Engineer: What is the target?

Analyst: A cytosolic protein from Bacillaceae, possibly just one domain of it. The site is mainly a face of beta strands with adjoining loops.

Engineer: The target sequence is MGVVQAVKSLFSNHVETSDHHSDPTLKTHYYKTTAGNAFKQVHEMLKHMQGIEILAAYEERGEISLNVVKGRKAFVVITIINVRPLETAIDFSATTESKVVPVDFGFSKELVRTLYKSFDQKLIPISS

The starting binder, a 63-residue minibinder, is MESLIEIVDELRKISANSLKALLEAVNRSGDGEENREAARYIHSIRKRQSRSFALIRYLLEKQ

A model of the two together, with the target as the first chain:
């Protein structure tokens, strides 16, 4: 992964996780559980977090949307998808609201890392 | 504006249901390497569409 790609990511107002993300800390986490159980655990953790506002939570679709309202404001979508039996992916998409300064100096990435750390403690991660 | 949001919500539901059904069908058809690859690819599409519809809805509501 080259220096040019690292510099481009610093100037993004959007972060998302994926299976093949160039940043290892932003690769999708998978858990040995059902989508329903994962959704419940994630939703409960989010209800108790300060600095966020849950906008919608759809268990059947495995989707939670929220605003980060403390610090740098962001719109976040969390998807919780059972990809294979007992293999549930949790993914993040975060878009910051700053239009004048399109650079996200790692705020969105730190949010994702913090949430994954909490999920990894609460659920059973699958090594990929 | 309310009509646009209703359209987004309807398309969001149709898309999610269709891809969920496809994913379940792939998983029923087998557990081989090609099945796992297809399931991961369908998952990638599902999450991108879910995010895109949610963002579109969010932007429309802010107006």
């Amino acid at each position: 992964m080259g220096v040019v790609q690292a510099v481009k990511s610093l100037f993004s107002n959007h972060v998302e996780t994926s299976d093949h993300h160039s940043d290892p800390t932003l690769k999708t986490h998978y858990y040995k559980t059902t989508a329903g159980n994962a959704f419940k655990q994630v939703h409960e953790m989010l209800k108790h977090m300060q600095g966020i506002e849950i906008l919608a939570a759809y268990e059947e679709r495995g989707e939670i949307s929220l605003n980060v309202v403390k610090g740098r404001k962001a719109f976040v979508v969390i998807t919780i998808i059972n990809v294979r039996p007992l293999e549930t992916a949790i993914d993040f998409s975060a878009t910051t609201e700053s239009k004048v300064v399109p650079v996200d100096f790692g705020f969105s990435k730190e949010l994702v890392r913090t949430l994954y750390k909490s999920f990894d403690q609460k659920l059973i991660p699958i090594s990929s | 504006m309310e009509s646009l949001i209703e359209i987004v919500d309807e398309l969001r539901k149709i898309s999610a249901n269709s891809l969920k059904a496809l994913l379940e069908a792939v998983n029923r058809s087998g557990d081989g390497e090609e099945n796992r690859e297809a399931a991961r690819y369908i998952h990638s599409i599902r999450k991108r569409q879910s995010r895109s519809f949610a963002l579109i809805r969010y932007l429309l509501e802010k107006q």

How do they meet?

Analyst: Two binder helices lie against the site, the second making most of the contacts. Every structure and binding change here is computed, and none is measured.

Engineer: Classify the predicted effect of K20L/A39L/H43F on affinity: enhancing, neutral or detrimental?

Analyst: Strongly detrimental, with no reliable pose emerging. Binder Lys20 and Ala39 only graze the target, whereas His43 packs against target Ile81, Val83 and Ala89 and hydrogen-bonds to Asp91. Phenylalanine cannot make that bond, but any of the three substitutions could be responsible.

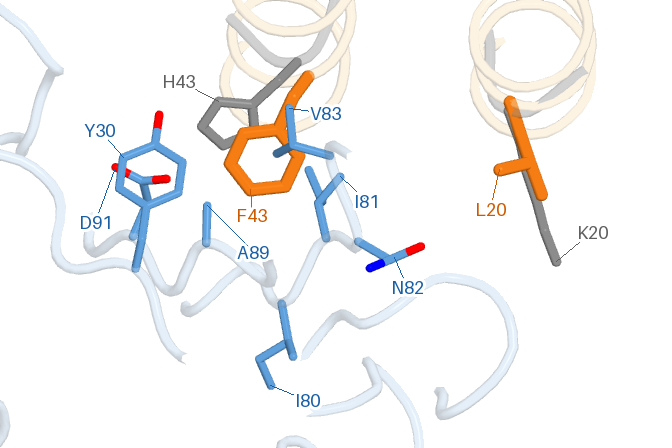
H43F and K20L overlaid on the earlier pose near target Ile81, Val83 and Asp91, with old side chains gray, new ones orange and target residues blue. The close-ups each come from a single predicted structure, whose polar contacts are dashed; a bond that most other predictions lack is treated as absent in the text.

Engineer: True or false: K20Y/A39S/A54G is predicted to outperform the starting design.

Analyst: False, it does far worse and has no dependable pose. Binder Ala54 rests on target Phe75 and Val77. Glycine removes that methyl group and tends to loosen helices, though its effect is not isolated here.

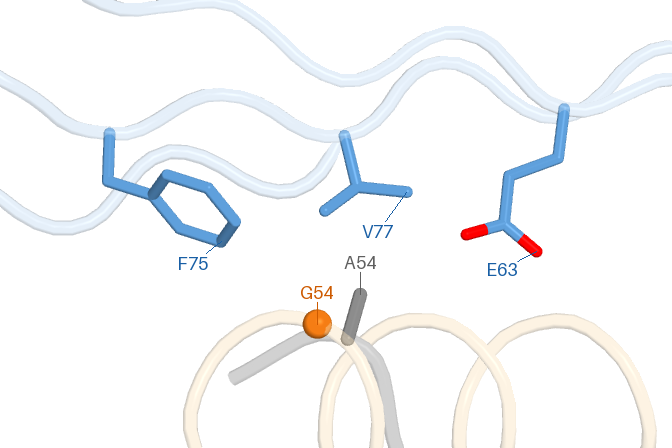
A54G beside target Phe75 and Val77.

Engineer: Does Y58Q bring stronger predicted binding?

Analyst: No, it about matches the start. Binder Tyr58 packs on target Leu55 and Phe75 and hydrogen-bonds to Glu97. Glutamine keeps only the Phe75 contact, so the other two appear dispensable.

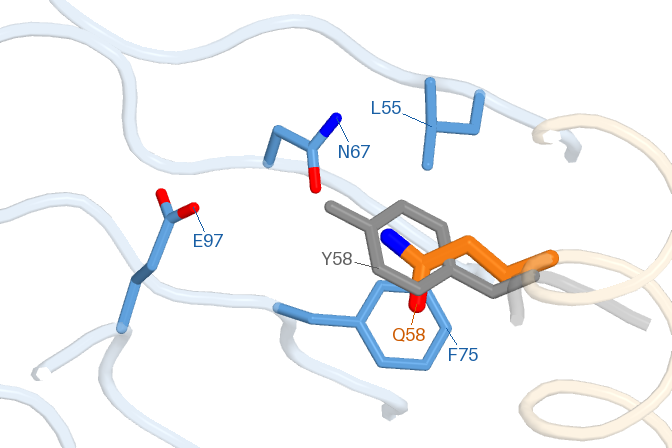
Y58Q near target Leu55, Phe75 and Glu97.

Engineer: I need a binder at least as good as the start. Is A54V expected to clear that bar?

Analyst: No, it falls far short, without a credible pose. Branched valine probably needs more room than alanine has against target Phe75 and Val77.

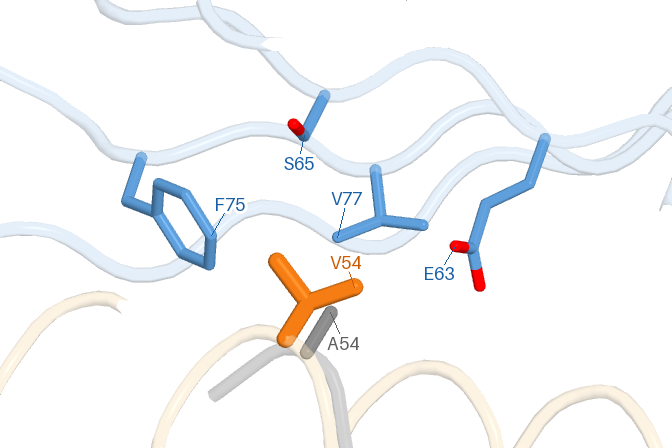
A54V facing target Phe75 and Val77.

Engineer: How would you classify the modelled effect of A54Y?

Analyst: Strongly detrimental, again with no trustworthy pose. Like valine, tyrosine adds bulk, suggesting that the helix lies too close to target Phe75 and Val77 to admit it.

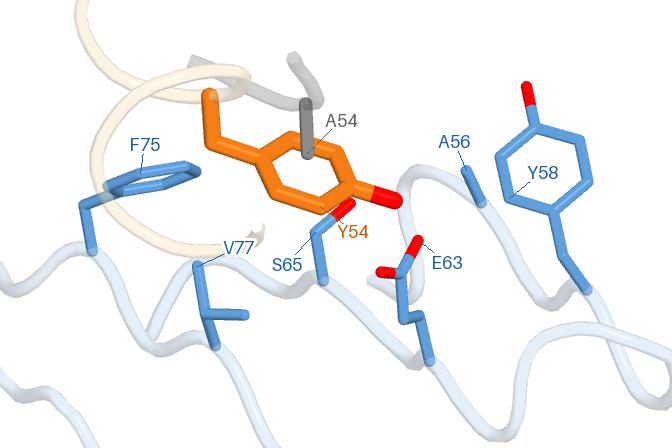
A54Y near target Tyr58, Phe75 and Val77.

Engineer: True or false: A39S alone should outperform the start in the predictions.

Analyst: False, the two roughly tie. Serine, like alanine, just brushes target Val83 and Arg84. That points toward K20Y, A54G or the combination as the cause of the earlier collapse.

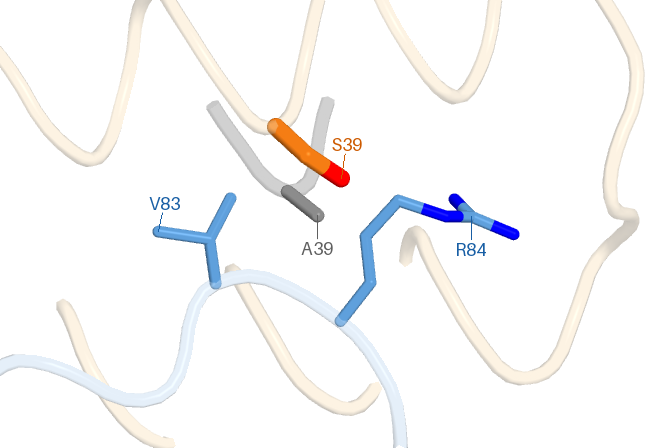
A39S next to target Val83 and Arg84.

Engineer: Does N27F strengthen computed binding?

Analyst: No, it weakens sharply, and no convincing pose remains. Binder Asn27 hydrogen-bonds to target Arg84 and the backbone of Val83. A bulky ring can make neither bond, which likely removes an anchor.

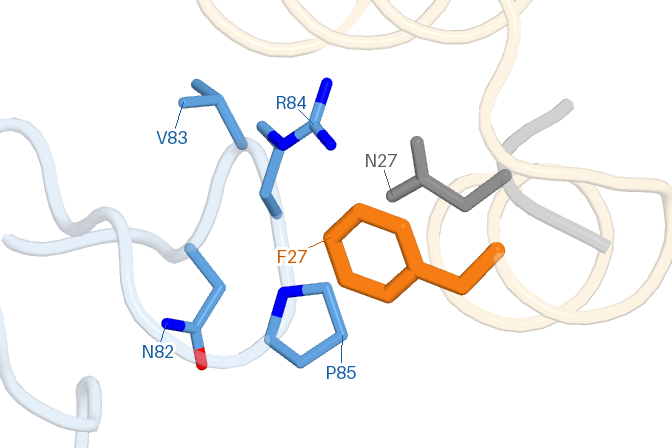
N27F by target Val83, Arg84 and Pro85.

Engineer: Is Y58H predicted to at least equal the start?

Analyst: Yes, it surpasses it and becomes the best design so far. Histidine retains only the packing on target Phe75, as glutamine does. Elsewhere, binder Asn27 gains contact with target Pro85 and binder Leu55 with target Thr95, while two polar contacts disappear. These shifts do not clearly explain the gain.

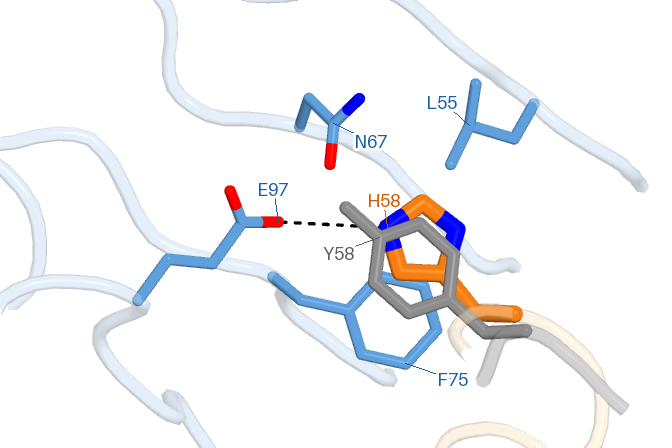
Y58H near target Leu55, Phe75 and Glu97.

Engineer: On that background, is K47A/S52G/L55K predicted to be enhancing, neutral or detrimental?

Analyst: Strongly detrimental. Binder Lys47 forms a salt bridge with target Asp91 and a hydrogen bond to the Thr17 backbone, and alanine loses both. Gly52 gives up contact with target Leu10, and Lys55 loses leucine's packing on target Leu10, Phe75 and Thr95. The blame cannot be divided among them.

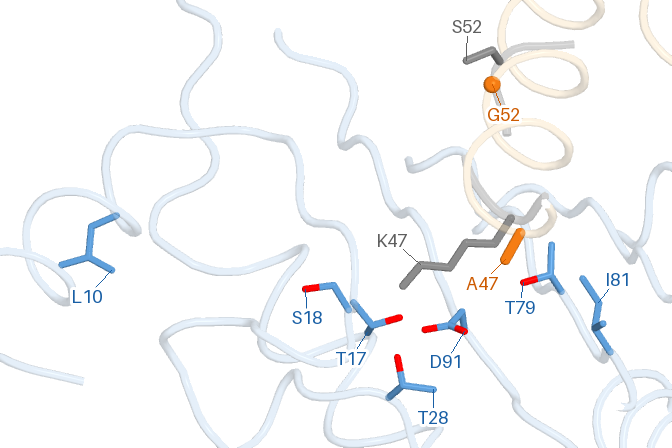
K47A and S52G with target Leu10, Thr17 and Asp91.

Engineer: True or false: D9H/R46Y/L55E is predicted to beat the best design so far.

Analyst: True, and all three carry forward. Binder His9 reaches target Tyr58, where aspartate has no lasting contact. Tyr46 keeps arginine's hydrogen bond to the target Arg61 backbone and extends its packing from Ile81 to Thr79 and Arg61, while Glu55 packs only on target Phe75. Broader packing and less positive charge near Arg61 may help, but no single substitution can take the credit.

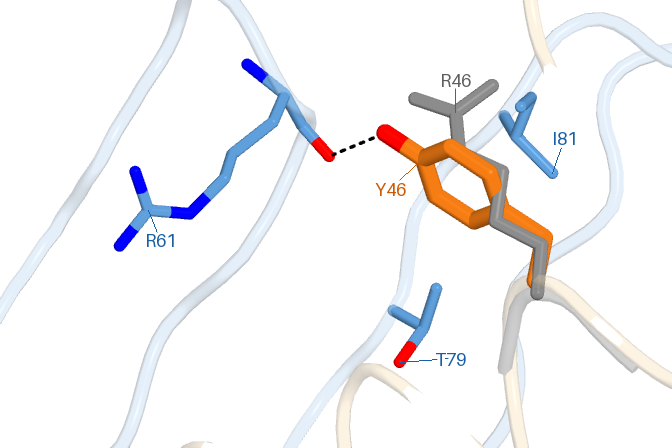
R46Y against target Arg61, Thr79 and Ile81.

Engineer: Does adding R36Q give stronger predicted binding?

Analyst: No, it stays level and is not kept. Glutamine packs on target Arg84 just as arginine does, so the charge seems unnecessary.

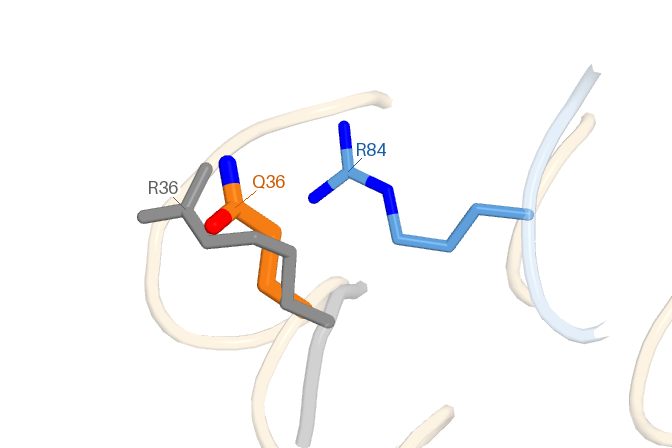
R36Q alongside target Arg84.

Engineer: Is R40W expected to hold its own against the best design so far?

Analyst: Yes, it matches it without replacing it. Binder Arg40 forms a salt bridge with target Asp19 and a hydrogen bond to Tyr30. Tryptophan instead packs on target Asp19 and His20, apparently an even trade.

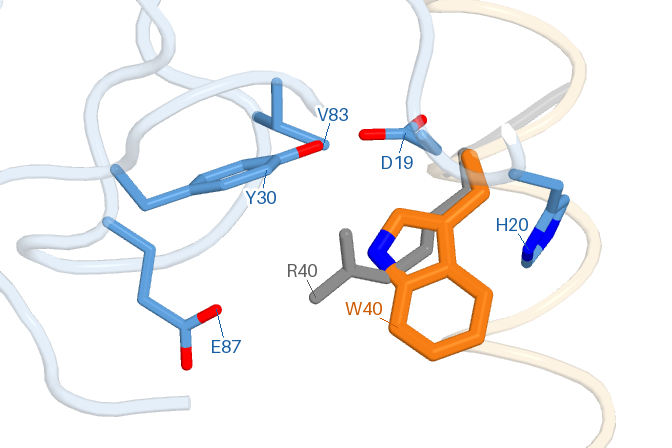
R40W near target Asp19, His20 and Tyr30.

Engineer: Which class does R57V fall into, by prediction?

Analyst: Neutral, so Arg57 stays. Valine loses the hydrogen bond to target Ser65 and makes no stable contact. New bonds from binder His9 to target Tyr58 and Arg61 may compensate.

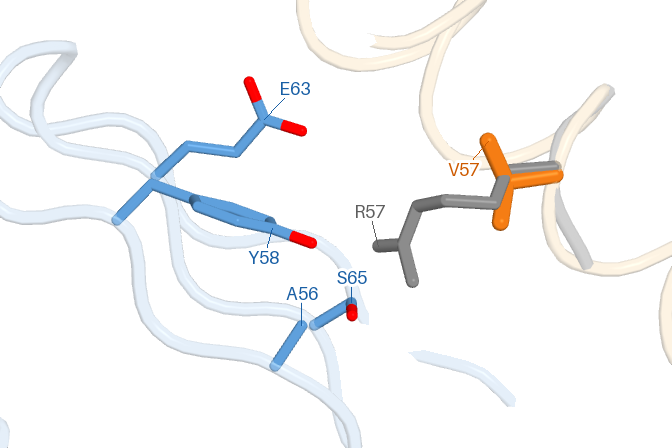
R57V near target Tyr58 and Ser65.

Engineer: True or false: R40E/R51H/R57K comes out ahead in the predictions.

Analyst: False, it underperforms. Binder Glu40 puts a negative charge beside target Asp19, replacing a salt bridge. His51 contacts target Val77, Thr79 and Ser93 but loses arginine's bonds to His14 and Glu16, and Lys57 loses the bond to target Ser65. Poorer charge matching is a plausible cause, though nothing isolates it.

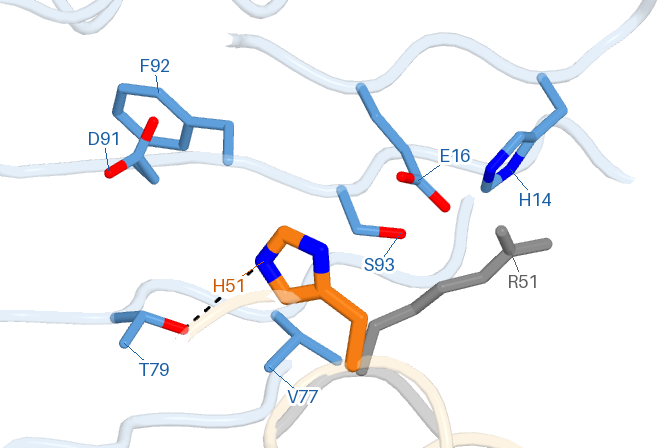
R51H among target His14, Glu16, Thr79 and Ser93.

Engineer: Does A39K lead to tighter modelled binding?

Analyst: No, binding weakens greatly. Lysine brings positive charge close to target Arg84, which loses its hydrogen bond with binder Asn27 and its packing with binder Arg36. Since serine is tolerated here, charge or length is the likely problem.

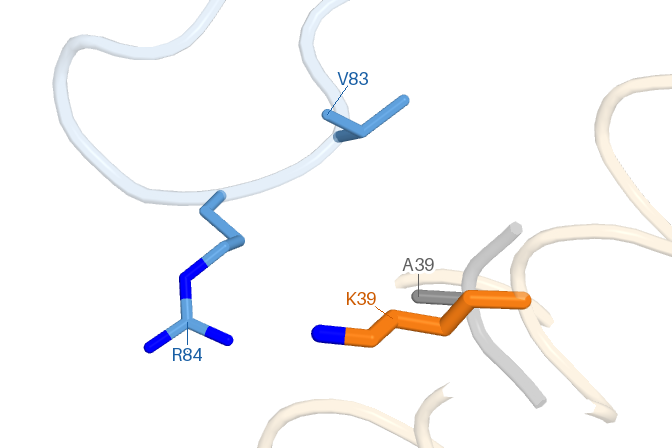
A39K beside target Val83 and Arg84.

Engineer: Is A16L/L23Q/D31E predicted to be at least as good as the best design so far?

Analyst: No, it falls well below it. Binder Leu16 still packs on target Arg61, and Glu31, like aspartate, only skims target Arg84. Gln23 loses leucine's packing on target Ile81 and Val83. A polar group on that hydrophobic patch is the obvious suspect, although the other substitutions may contribute.

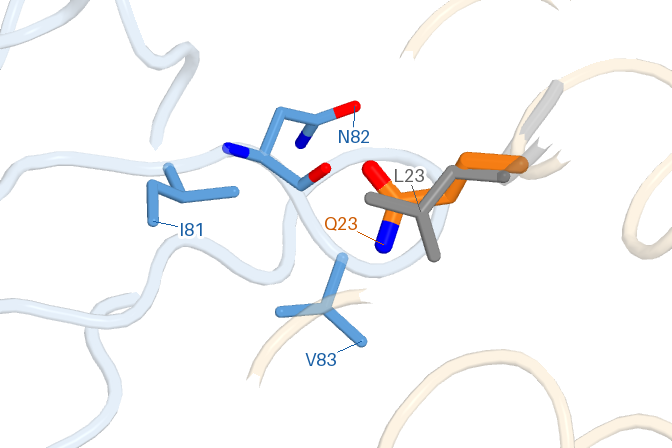
L23Q over target Ile81, Asn82 and Val83.

Engineer: Classify the predicted effect of R12A.

Analyst: Enhancing, and it is kept. Binder Arg12 forms a salt bridge with target Glu63 but sits near the like charge of Arg61. Alanine removes both interactions and still packs on Arg61, while binder Arg57 gains packing on target Tyr58. Relieving the repulsion seems to outweigh losing the bridge.

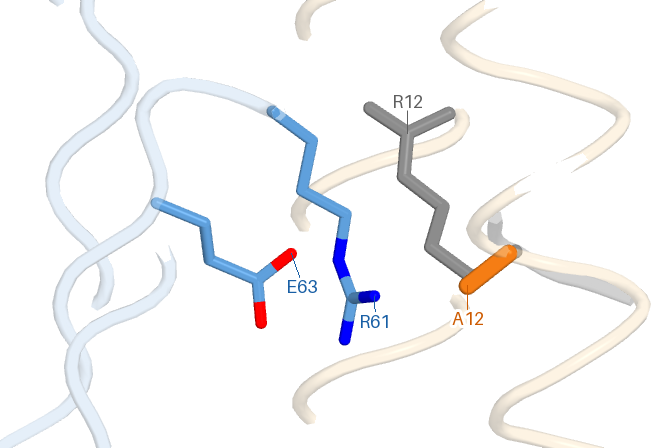
R12A by target Arg61 and Glu63.

Engineer: Which design is best overall?

Analyst: The one carrying D9H/R12A/R46Y/L55E/Y58H. It is predicted to bind far better than the start, with a confidently modelled interface.

Its sequence is MESLIEIVHELAKISANSLKALLEAVNRSGDGEENREAARYIHSIYKRQSRSFAEIRHLLEKQ

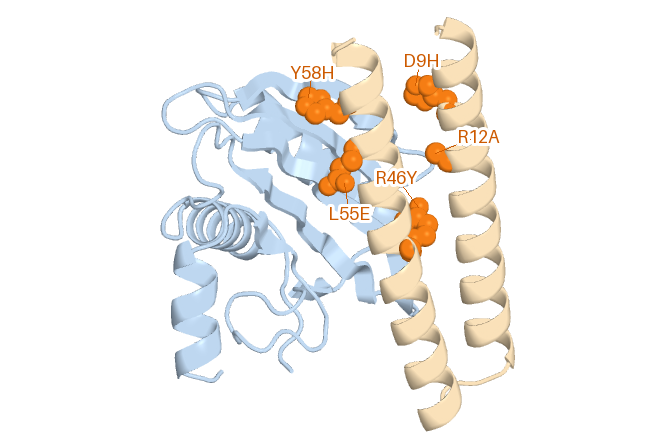
The final complex, with the target pale blue, the binder pale orange and side chains that differ from the start as orange spheres.

Engineer: So what does this target want from a binder?

Analyst: The predictions favor alanine at binder position 54, against target Phe75 and Val77, and a hydrogen-bonding Asn27 at target Val83 and Arg84. They also favor alanine at binder 12, beside target Arg61, and histidine at binder 58, on target Phe75.

Evidence from combined substitutions is less certain. It supports hydrophobic Leu23 and aromatic Tyr46 around target Ile81, and His9 on target Tyr58. It also supports polar His43 and Lys47 near target Asp91, and positive Arg51 at target Glu16. Binder positions 36, 40 and 57 each tolerate an uncharged replacement.

Avoid bulk at binder 54, a hydrophobic ring at 27, positive charge at 12 or 39 next to the target's arginines, and probably negative charge at 40.